# A nanobody against the YjbR protein, step by step

The target is the YjbR protein from Actinomycetes.

Target sequence: MPSFADVAALALELPGTEEGVRYGHRTWQVGGKVYAWERPFSKADIKRFGSTAPPSGPVLAVSVADLGEKEAVLAAGDDAFFTIPHFDGYAAVLVELDRVGTDALREALEEAWACVAPAEAVAAHLRTHRASGGGGASA

Starting nanobody, the first working design, numbered sequentially along the chain: QVQLVESGGGLVQAGGSLRLSCAASGFTLPILAMAWYRQAPGKEREWVAAISILSGSLKYADSVKGRFTISRDNAKNTVYLQMNSLKPEDTAVYYCYVRSHPKYWGQGTQVTVSA

Predicted structure:
């Protein structure tokens, strides 16, 4: 099960990523733009779960490119990815770290980073990783 | 100049198949994601299927899983949507979406599924 130490390690592999703190929570950002952050539930969030028990483990928020891509992430059927009413209309999803696999976490962080990183940095990263990873056609 | 050219729409009987294509050209920055959306009359545009170029992930809306397949030609910036076992509720204008920096939308292609 990934921890926030694993999140930090994966995020810091992404070009230009720096760790920060906002409102007492760890953030990962590039060029001053946050793309991932610790997101514990507020009292209001917990209330909105009603009779459903909220996730009890660590929760990460990650940016998505827009609300359509948010819908795509949520519809993929991976139970580690979810949203809450406070995030309605907001281009981010929540990740339950106790449920997410390392590969899915790495993908989510890379996609979030690409939302805010300079276009040239994203292009360079893609060239390097596509060259080392081949075409990506198999399963 | 960026262009998205959709094709492959039309009229088909329920249970039939169609294959949509979207040819993307004129990009100076890498394409990061390609997707299909649809909009039925009087409804909001909804997401159907997506492919991430960064990760290679394919994702589908629950309503089309097992019936629709998104794919792309690695040598061309062309994305396809193979639509099998079509139902009247699949009737919509289908839009190609391409994310690079910025995001681009096609003009749409009509798919009509008769009962």

Structures and effects alike are computed: a structure prediction model, not a laboratory assay, stands behind every outcome below.

## 1. I53V

What happens when I53, in CDR2, becomes the slightly smaller V? In the working design, I53 makes only marginal contact with target R130.

Result: The predicted effect is roughly neutral, and the working design keeps I53. In the model, the backbone of V53 forms an H-bond to target R130. The two side chains are both hydrophobic and close in size, which probably explains why so little changes.

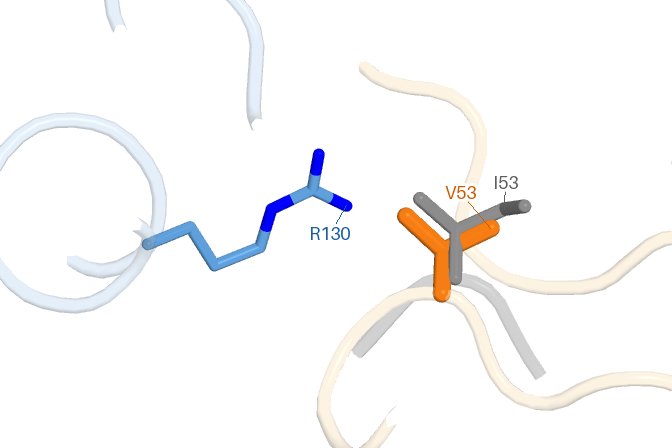
Close-up of I53V, with the old side chain in gray, the new one in orange and target R130 in blue. In every panel, a dashed line is a polar contact in that particular model; the description keeps to bonds found in a majority of the models.

## 2. L54R/S57R

Can two arginines serve in CDR2? L54 packs against target E111 and L126, while S57 makes an H-bond to target E107.

Result: The double replacement is predicted to bind worse, so L54 and S57 stay. The model gives no reliable placement for the variant, so its new contacts can't be read. Positive charge should suit the nearby glutamates, so charge alone doesn't account for the loss; the much greater bulk of the arginines may.

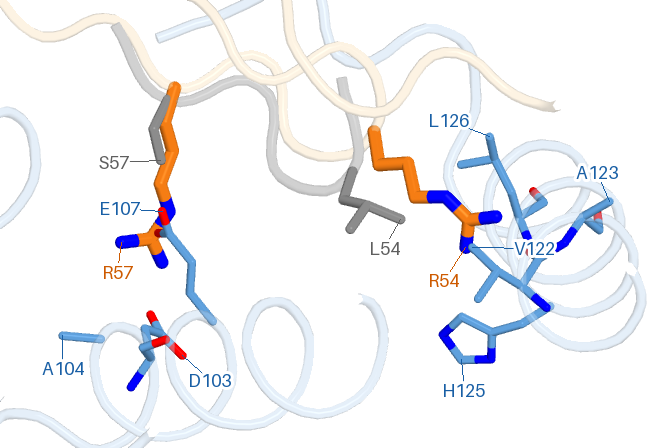
L54R and S57R laid onto the earlier design's pose, near target E107, A123 and L126.

## 3. Y97V

What does Y97 in CDR3 contribute? Its side chain makes H-bonds to target D66 and E69 and also packs against E69. The replacement puts a small hydrophobic side chain there.

Result: Y97V is predicted to bind worse, and Y97 is kept. V97 has no lasting contact with the target, and the whole pose shifts. L54 now packs on target E110, but L29 loses A119, Y37 loses G68 and S55 loses its H-bond to E107. A likely reason is that valine has no hydroxyl to bond with the acidic pair.

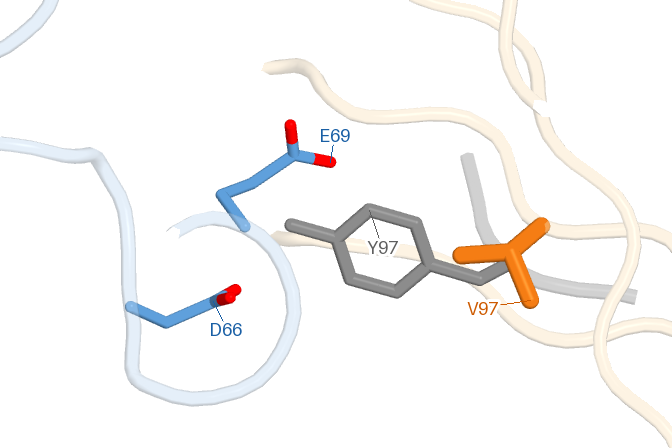
Close-up of Y97V with target D66 and E69.

## 4. A33Y

Would a large aromatic side chain suit position 33, in CDR1? The small A33 comes close to target E69 but hardly touches it.

Result: This replacement is predicted to bind better, and Y33 joins the working design. Y33 packs against target E69. Elsewhere, the backbone of W47 gains an H-bond to target E71, and L54 gains packing on E110. The larger side chain probably helps by covering surface that alanine leaves open.

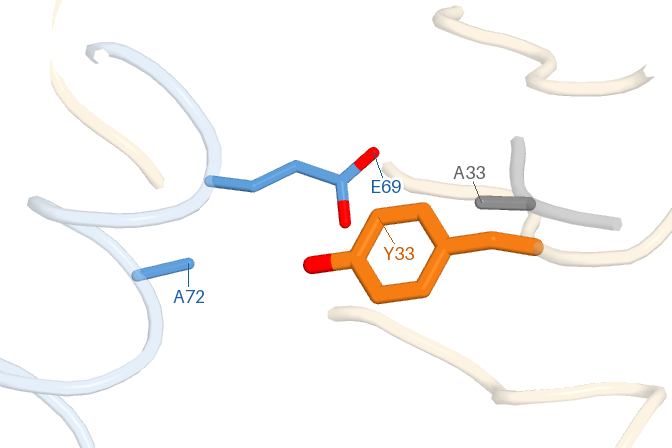
Close-up of A33Y with target E69 and A72.

## 5. P30F/Y97F

How does the interface take two phenylalanines, one in CDR1 and one in CDR3? P30 packs on target A123 and L126. Y97 makes H-bonds to target D66 and E69 and packs on E69.

Result: The pair is predicted to bind much worse, and neither replacement is carried forward. The model can't place this variant with confidence. F97 keeps an aromatic ring but lacks the hydroxyl, which may be part of the problem; the share due to P30F can't be separated.

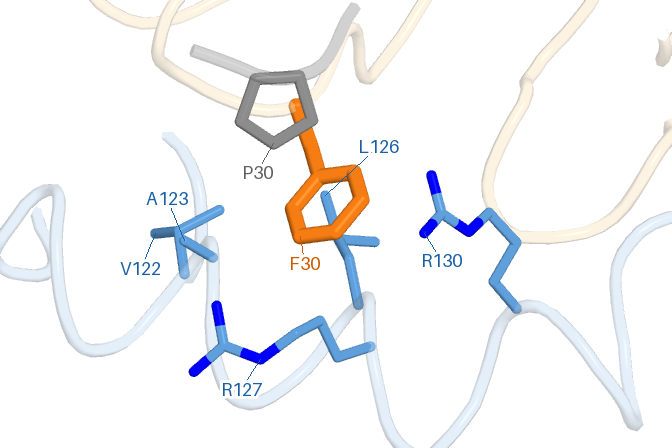
Close-up of P30F with target V122, A123, L126, R127 and R130.

## 6. L58I/K103R

What do two conservative swaps do? L58, in CDR2, has no lasting contact with the target. K103, in CDR3, makes an H-bond to the backbone of target A65, and it packs on and forms a salt bridge with D66.

Result: The combination is predicted to bind better, and the working design now carries I58 and R103. Yet the listed contacts are unchanged: I58 still touches nothing steadily, and R103 repeats every interaction of K103. The contacts therefore don't explain the gain, nor do they show which replacement matters.

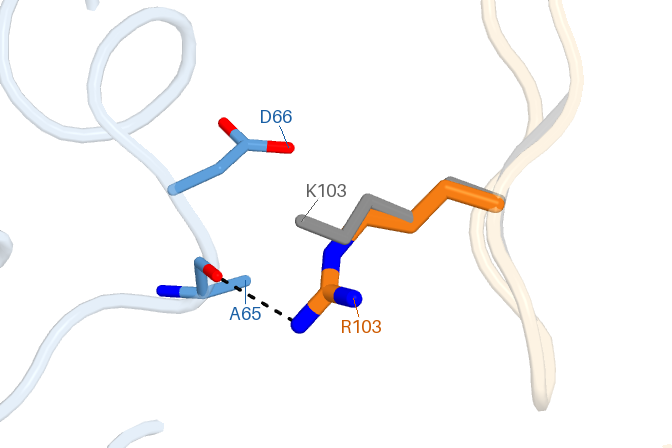
Close-up of K103R with target A65 and D66.

## 7. P102G/R103P

What if the proline in CDR3 effectively moves along by one position? P102 has no steady target contact. R103 bonds to the backbone of target A65, and it packs on and forms a salt bridge with D66.

Result: The predicted effect is positive, and G102 and P103 enter the working design. G102 still makes no steady contact, and P103 only grazes target D66, so the gain comes despite a lost salt bridge. Contacts don't explain it. Glycine and proline differ sharply in flexibility, so a change in the loop's preferred shape is one possibility.

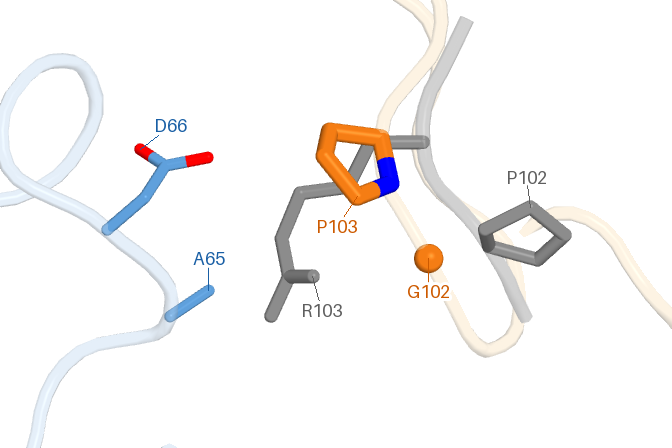
Close-up of P102G and R103P with target A65 and D66.

## 8. Y33F/S55A

Do two hydroxyls matter, one in CDR1 and one in CDR2? Y33 packs on target E69. S55 packs on target E107 and makes an H-bond to E111.

Result: Removing both is predicted to leave binding about the same, and the working design retains Y33 and S55. F33 still packs on E69 and A55 still packs on E107, while the H-bond to E111 disappears. The preserved packing probably accounts for the small net effect, though opposing effects could also cancel.

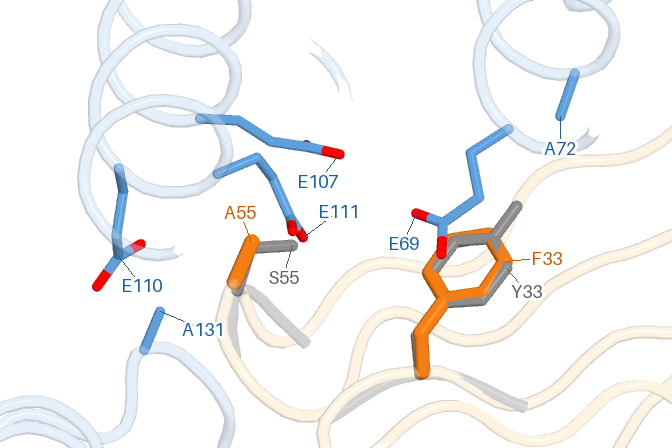
Close-up of Y33F and S55A, with target E69, E107, E110 and E111 among the residues drawn.

## 9. G56I/Y97I

Can branched hydrophobic side chains work at both these positions? G56, in CDR2, lies lightly against target A131, S132, G135 and G136. Y97, in CDR3, bonds to target D66 and E69 and packs on both.

Result: The pair is predicted to bind much worse, and G56 and Y97 remain. No trustworthy placement emerges for the variant. Isoleucine cannot replace the side-chain H-bonds of Y97, a plausible contributor, but the bulk added at G56 may matter too.

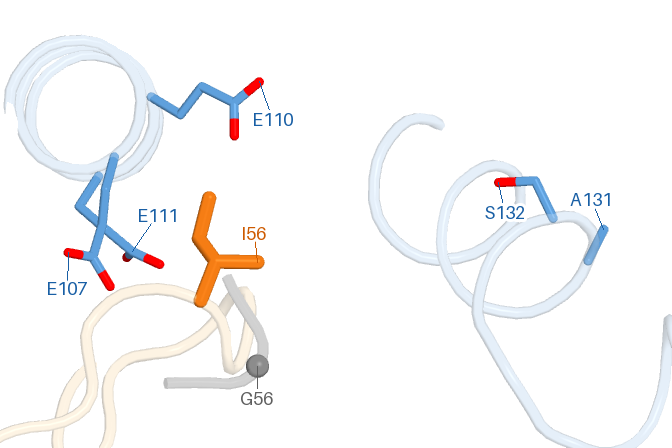
Close-up of G56I with target E107, E110, E111, A131 and S132.

## 10. L54E/S55D

What does acidity do in the middle of CDR2? L54 packs on target E110 and E111. Its neighbor S55 packs on target E107 and makes an H-bond to E111.

Result: This double replacement is predicted to bind much worse; L54 and S55 stay in place. The model no longer settles on a dependable pose. Both new side chains are normally negative and would face a cluster of target glutamates, so charge repulsion is the likely reason.

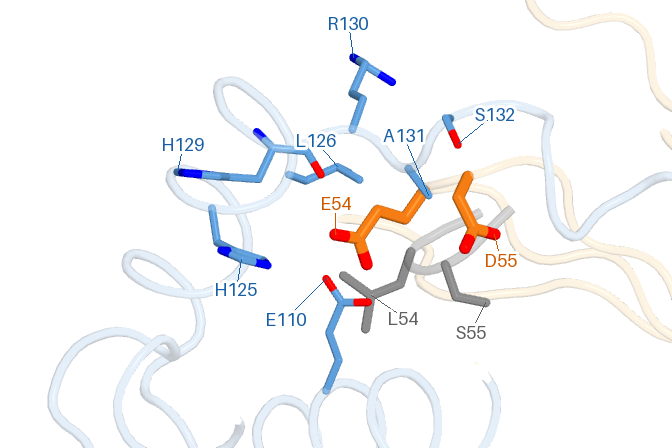
L54E and S55D laid onto the earlier design's pose, with target E110, L126 and R130 among the residues drawn.

## 11. S55T/H101F

How do a slightly larger CDR2 side chain and a new aromatic one in CDR3 fare together? S55 packs on target E107 and makes an H-bond to E111. H101 packs on target A119.

Result: The pair is predicted to bind better, and T55 and F101 become part of the working design. T55 packs on target E107, E110 and E111, and F101 reaches both A119 and V122, although L29 loses its packing on A119. The broader packing plausibly helps, but this step doesn't divide the credit.

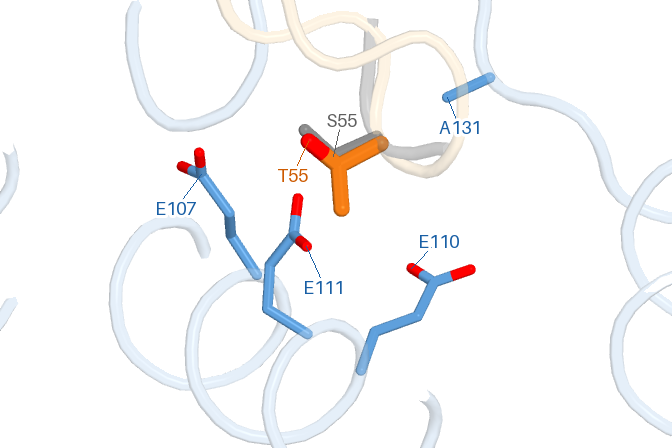
Close-up of S55T with target E107, E110, E111 and A131.

## 12. Y33F/F101G

What if position 33 loses its hydroxyl while position 101 loses its side chain? Y33, in CDR1, packs on target E69, and F101, in CDR3, packs on A119 and V122.

Result: The variant is predicted to bind worse, so Y33 and F101 are kept. F33 still packs on E69, but G101 has no steady contact with the target. T55 gains an H-bond to E111, which doesn't rescue the prediction. Loss of the hydrophobic packing at position 101 is the likelier cause, though the two changes are not tested apart here.

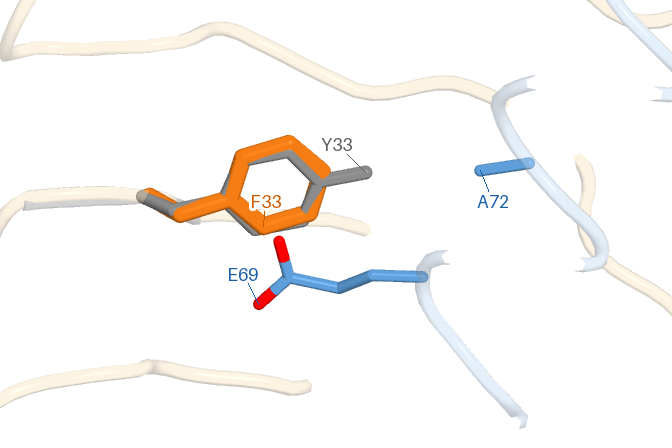
Close-up of Y33F with target E69 and A72.

## 13. P103E

Does a negative charge suit position 103, in CDR3? P103 makes only slight contact with target D66.

Result: P103E is predicted to bind worse, and the working design keeps P103. E103 puts a second negative charge close to that of target D66. Repulsion between the two is the simplest explanation.

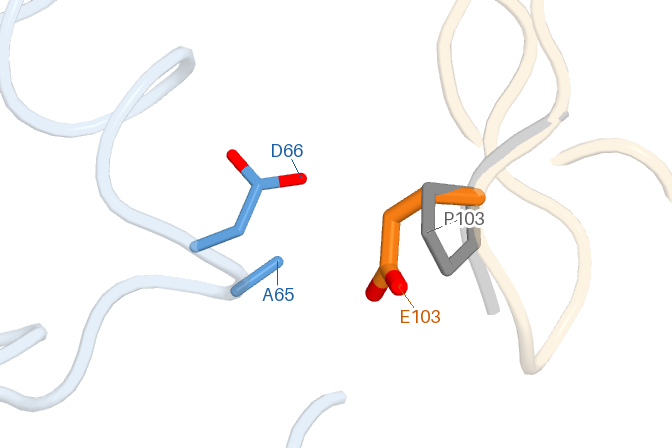
Close-up of P103E with target A65 and D66.

## 14. Y33K/S52R

Could two basic side chains exploit the acidic target surface? Y33, in CDR1, packs on target E69. S52, in CDR2, makes an H-bond to target E111.

Result: The pair is predicted to bind much worse, and neither is adopted. The expected charge pairs do form: K33 with target E69 and R52 with E107. T55 also gains an H-bond to E107, and R99 trades its salt bridge with E111 for one with D66. Meanwhile W47 loses packing on E71 and K59 loses packing on A76. That lost packing may contribute, but the contacts don't fully explain so large a drop.

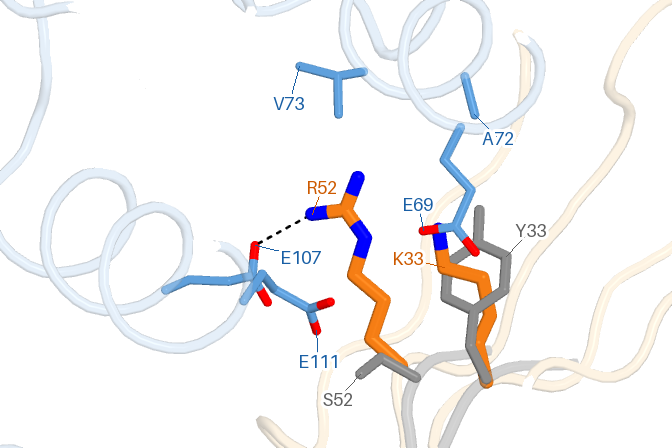
Close-up of Y33K and S52R with target E69, A72, V73, E107 and E111.

## 15. F101Y

What does one added hydroxyl do at position 101, in CDR3? F101 packs on target A119 and V122.

Result: The replacement is predicted to bind worse, and F101 stays. The side chain of Y101 makes an H-bond to the backbone of target A119 and still packs on that residue, but the contact with V122 is gone. A polar group is probably a poor match for this hydrophobic patch.

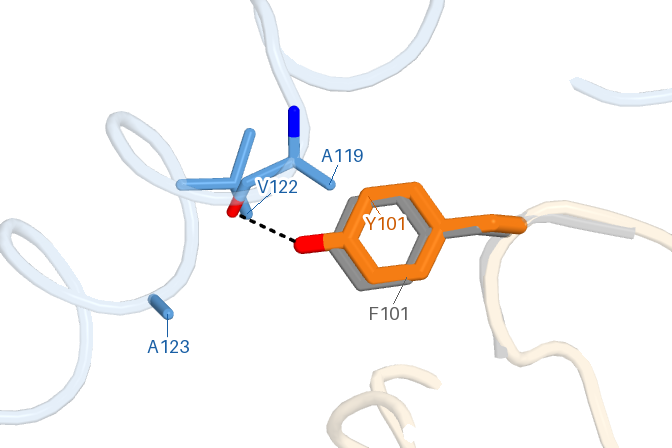
Close-up of F101Y with target A119, V122 and A123.

## 16. R99A/P103L

What if CDR3 exchanges an arginine for alanine and a proline for leucine? R99 packs on target A65 and E69 and forms salt bridges with E69 and E111. P103 lightly touches D66.

Result: The double replacement is predicted to bind much worse, leaving R99 and P103 in the working design. L103 packs on target D66, but A99 barely reaches A65 and D66, and the pose shifts. P30 gains V122 and T55 gains an H-bond to E111; L32 loses V122, Y37 loses G68, and the W47 backbone loses its H-bond to E71. The missing positive charge at 99 is a likely factor, with P103L's share unknown.

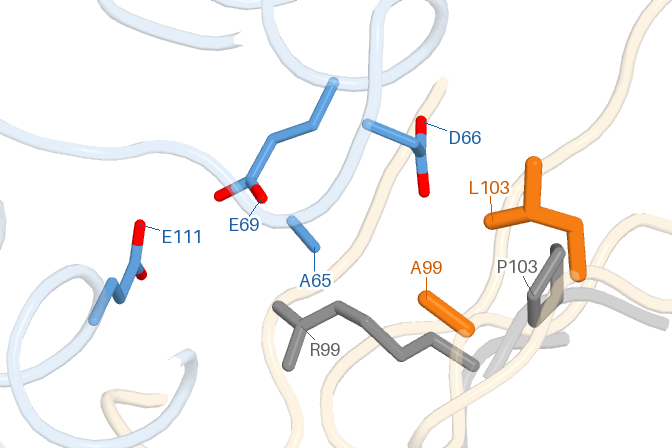
Close-up of R99A and P103L with target A65, D66, E69 and E111.

## 17. L54K/R99Y

Can the positive charge move from CDR3 to CDR2? L54 packs on target E110 and E111. R99 packs on A65 and E69 and forms salt bridges with E69 and E111.

Result: This exchange is predicted to bind much worse, so L54 and R99 remain. The model offers no firm pose to interpret. Tyrosine cannot supply the charge that R99 brings to the target's glutamates, and K54 evidently doesn't compensate; which change costs more is unclear.

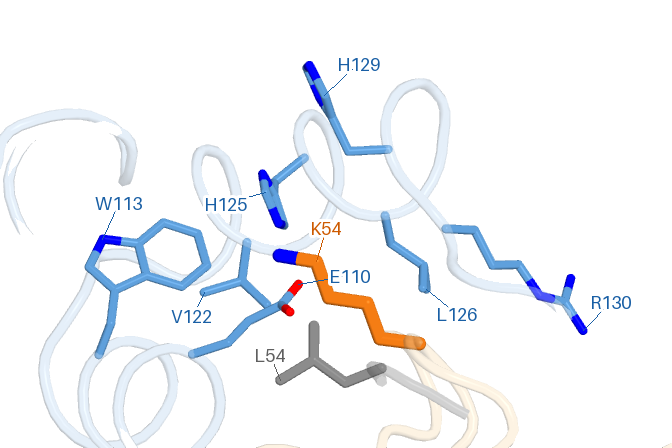
L54K laid onto the earlier design's pose, with target E110, V122, L126 and R130 among the residues drawn.

## 18. L32F/L54Y

Do larger aromatic side chains suit these two leucine positions? L32, in CDR1, packs on target V122. L54, in CDR2, packs on target E110 and E111.

Result: The pair is predicted to bind much worse, and both leucines are retained. Again, the variant has no pose worth reading in detail. Both new side chains are larger than leucine, so crowding is a reasonable guess, but neither replacement is tested alone.

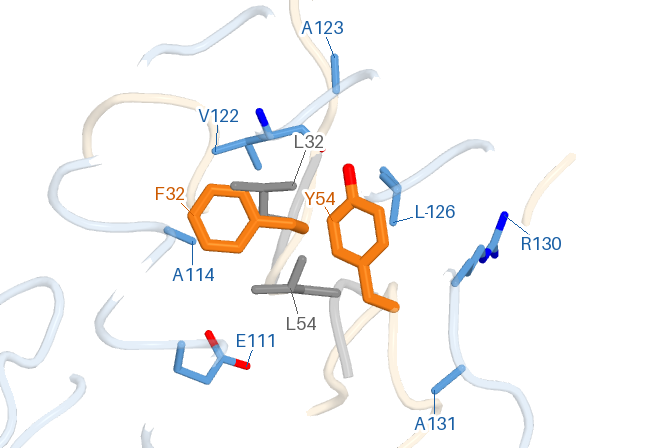
L32F and L54Y laid onto the earlier design's pose, with target E111, V122, A123 and L126 among the residues drawn.

## What the predictions favor

The overall best is the working design from step 11, carrying A33Y, S55T, L58I, H101F, P102G and, after two changes at that position, K103P. It is predicted to bind much better than the start, with a confidently modelled interface.

Final design: QVQLVESGGGLVQAGGSLRLSCAASGFTLPILYMAWYRQAPGKEREWVAAISILTGSIKYADSVKGRFTISRDNAKNTVYLQMNSLKPEDTAVYYCYVRSFGPYWGQGTQVTVSA

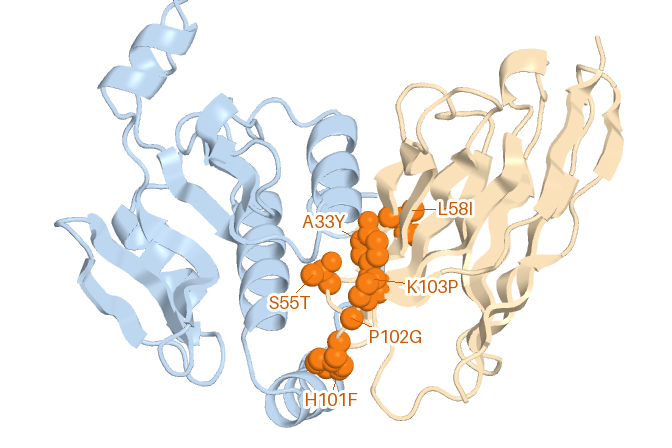
The whole final complex, with the target in pale blue, the binder in pale orange and the side chains that differ from the start as orange spheres.

This target presents an acidic surface beside a small hydrophobic patch, and the predictions favor a binder that answers both. Against the acidic part, keep R99 for target E69 and E111, and Y97, whose hydroxyl can bond with D66 and E69. V97 alone is predicted to be worse, and the paired F and I variants agree. K59 also forms a salt bridge with E107, though no step tests it.

Position 33 favors an aromatic side chain packed on target E69. Its hydroxyl may be dispensable, since Y33F with S55A is about neutral; lysine does badly, but only alongside S52R. At 101, phenylalanine suits target A119 and V122. Tyrosine is predicted to be worse on its own, as is glycine in a pair.

L54 looks demanding: R, E, K and Y all fail to improve it, though always with a partner replacement. L32 also looks best left as leucine, on thinner evidence. At 55, a small side chain such as threonine fits among the glutamates.

Avoid new acidic side chains near target D66 or the E107, E110 and E111 cluster. Don't assume that added positive charge helps, either: arginine and lysine form salt bridges in step 14, yet the prediction falls sharply. Finally, G102 and P103 are favored as a pair for reasons the contacts don't reveal, a reminder that counting interactions is not enough.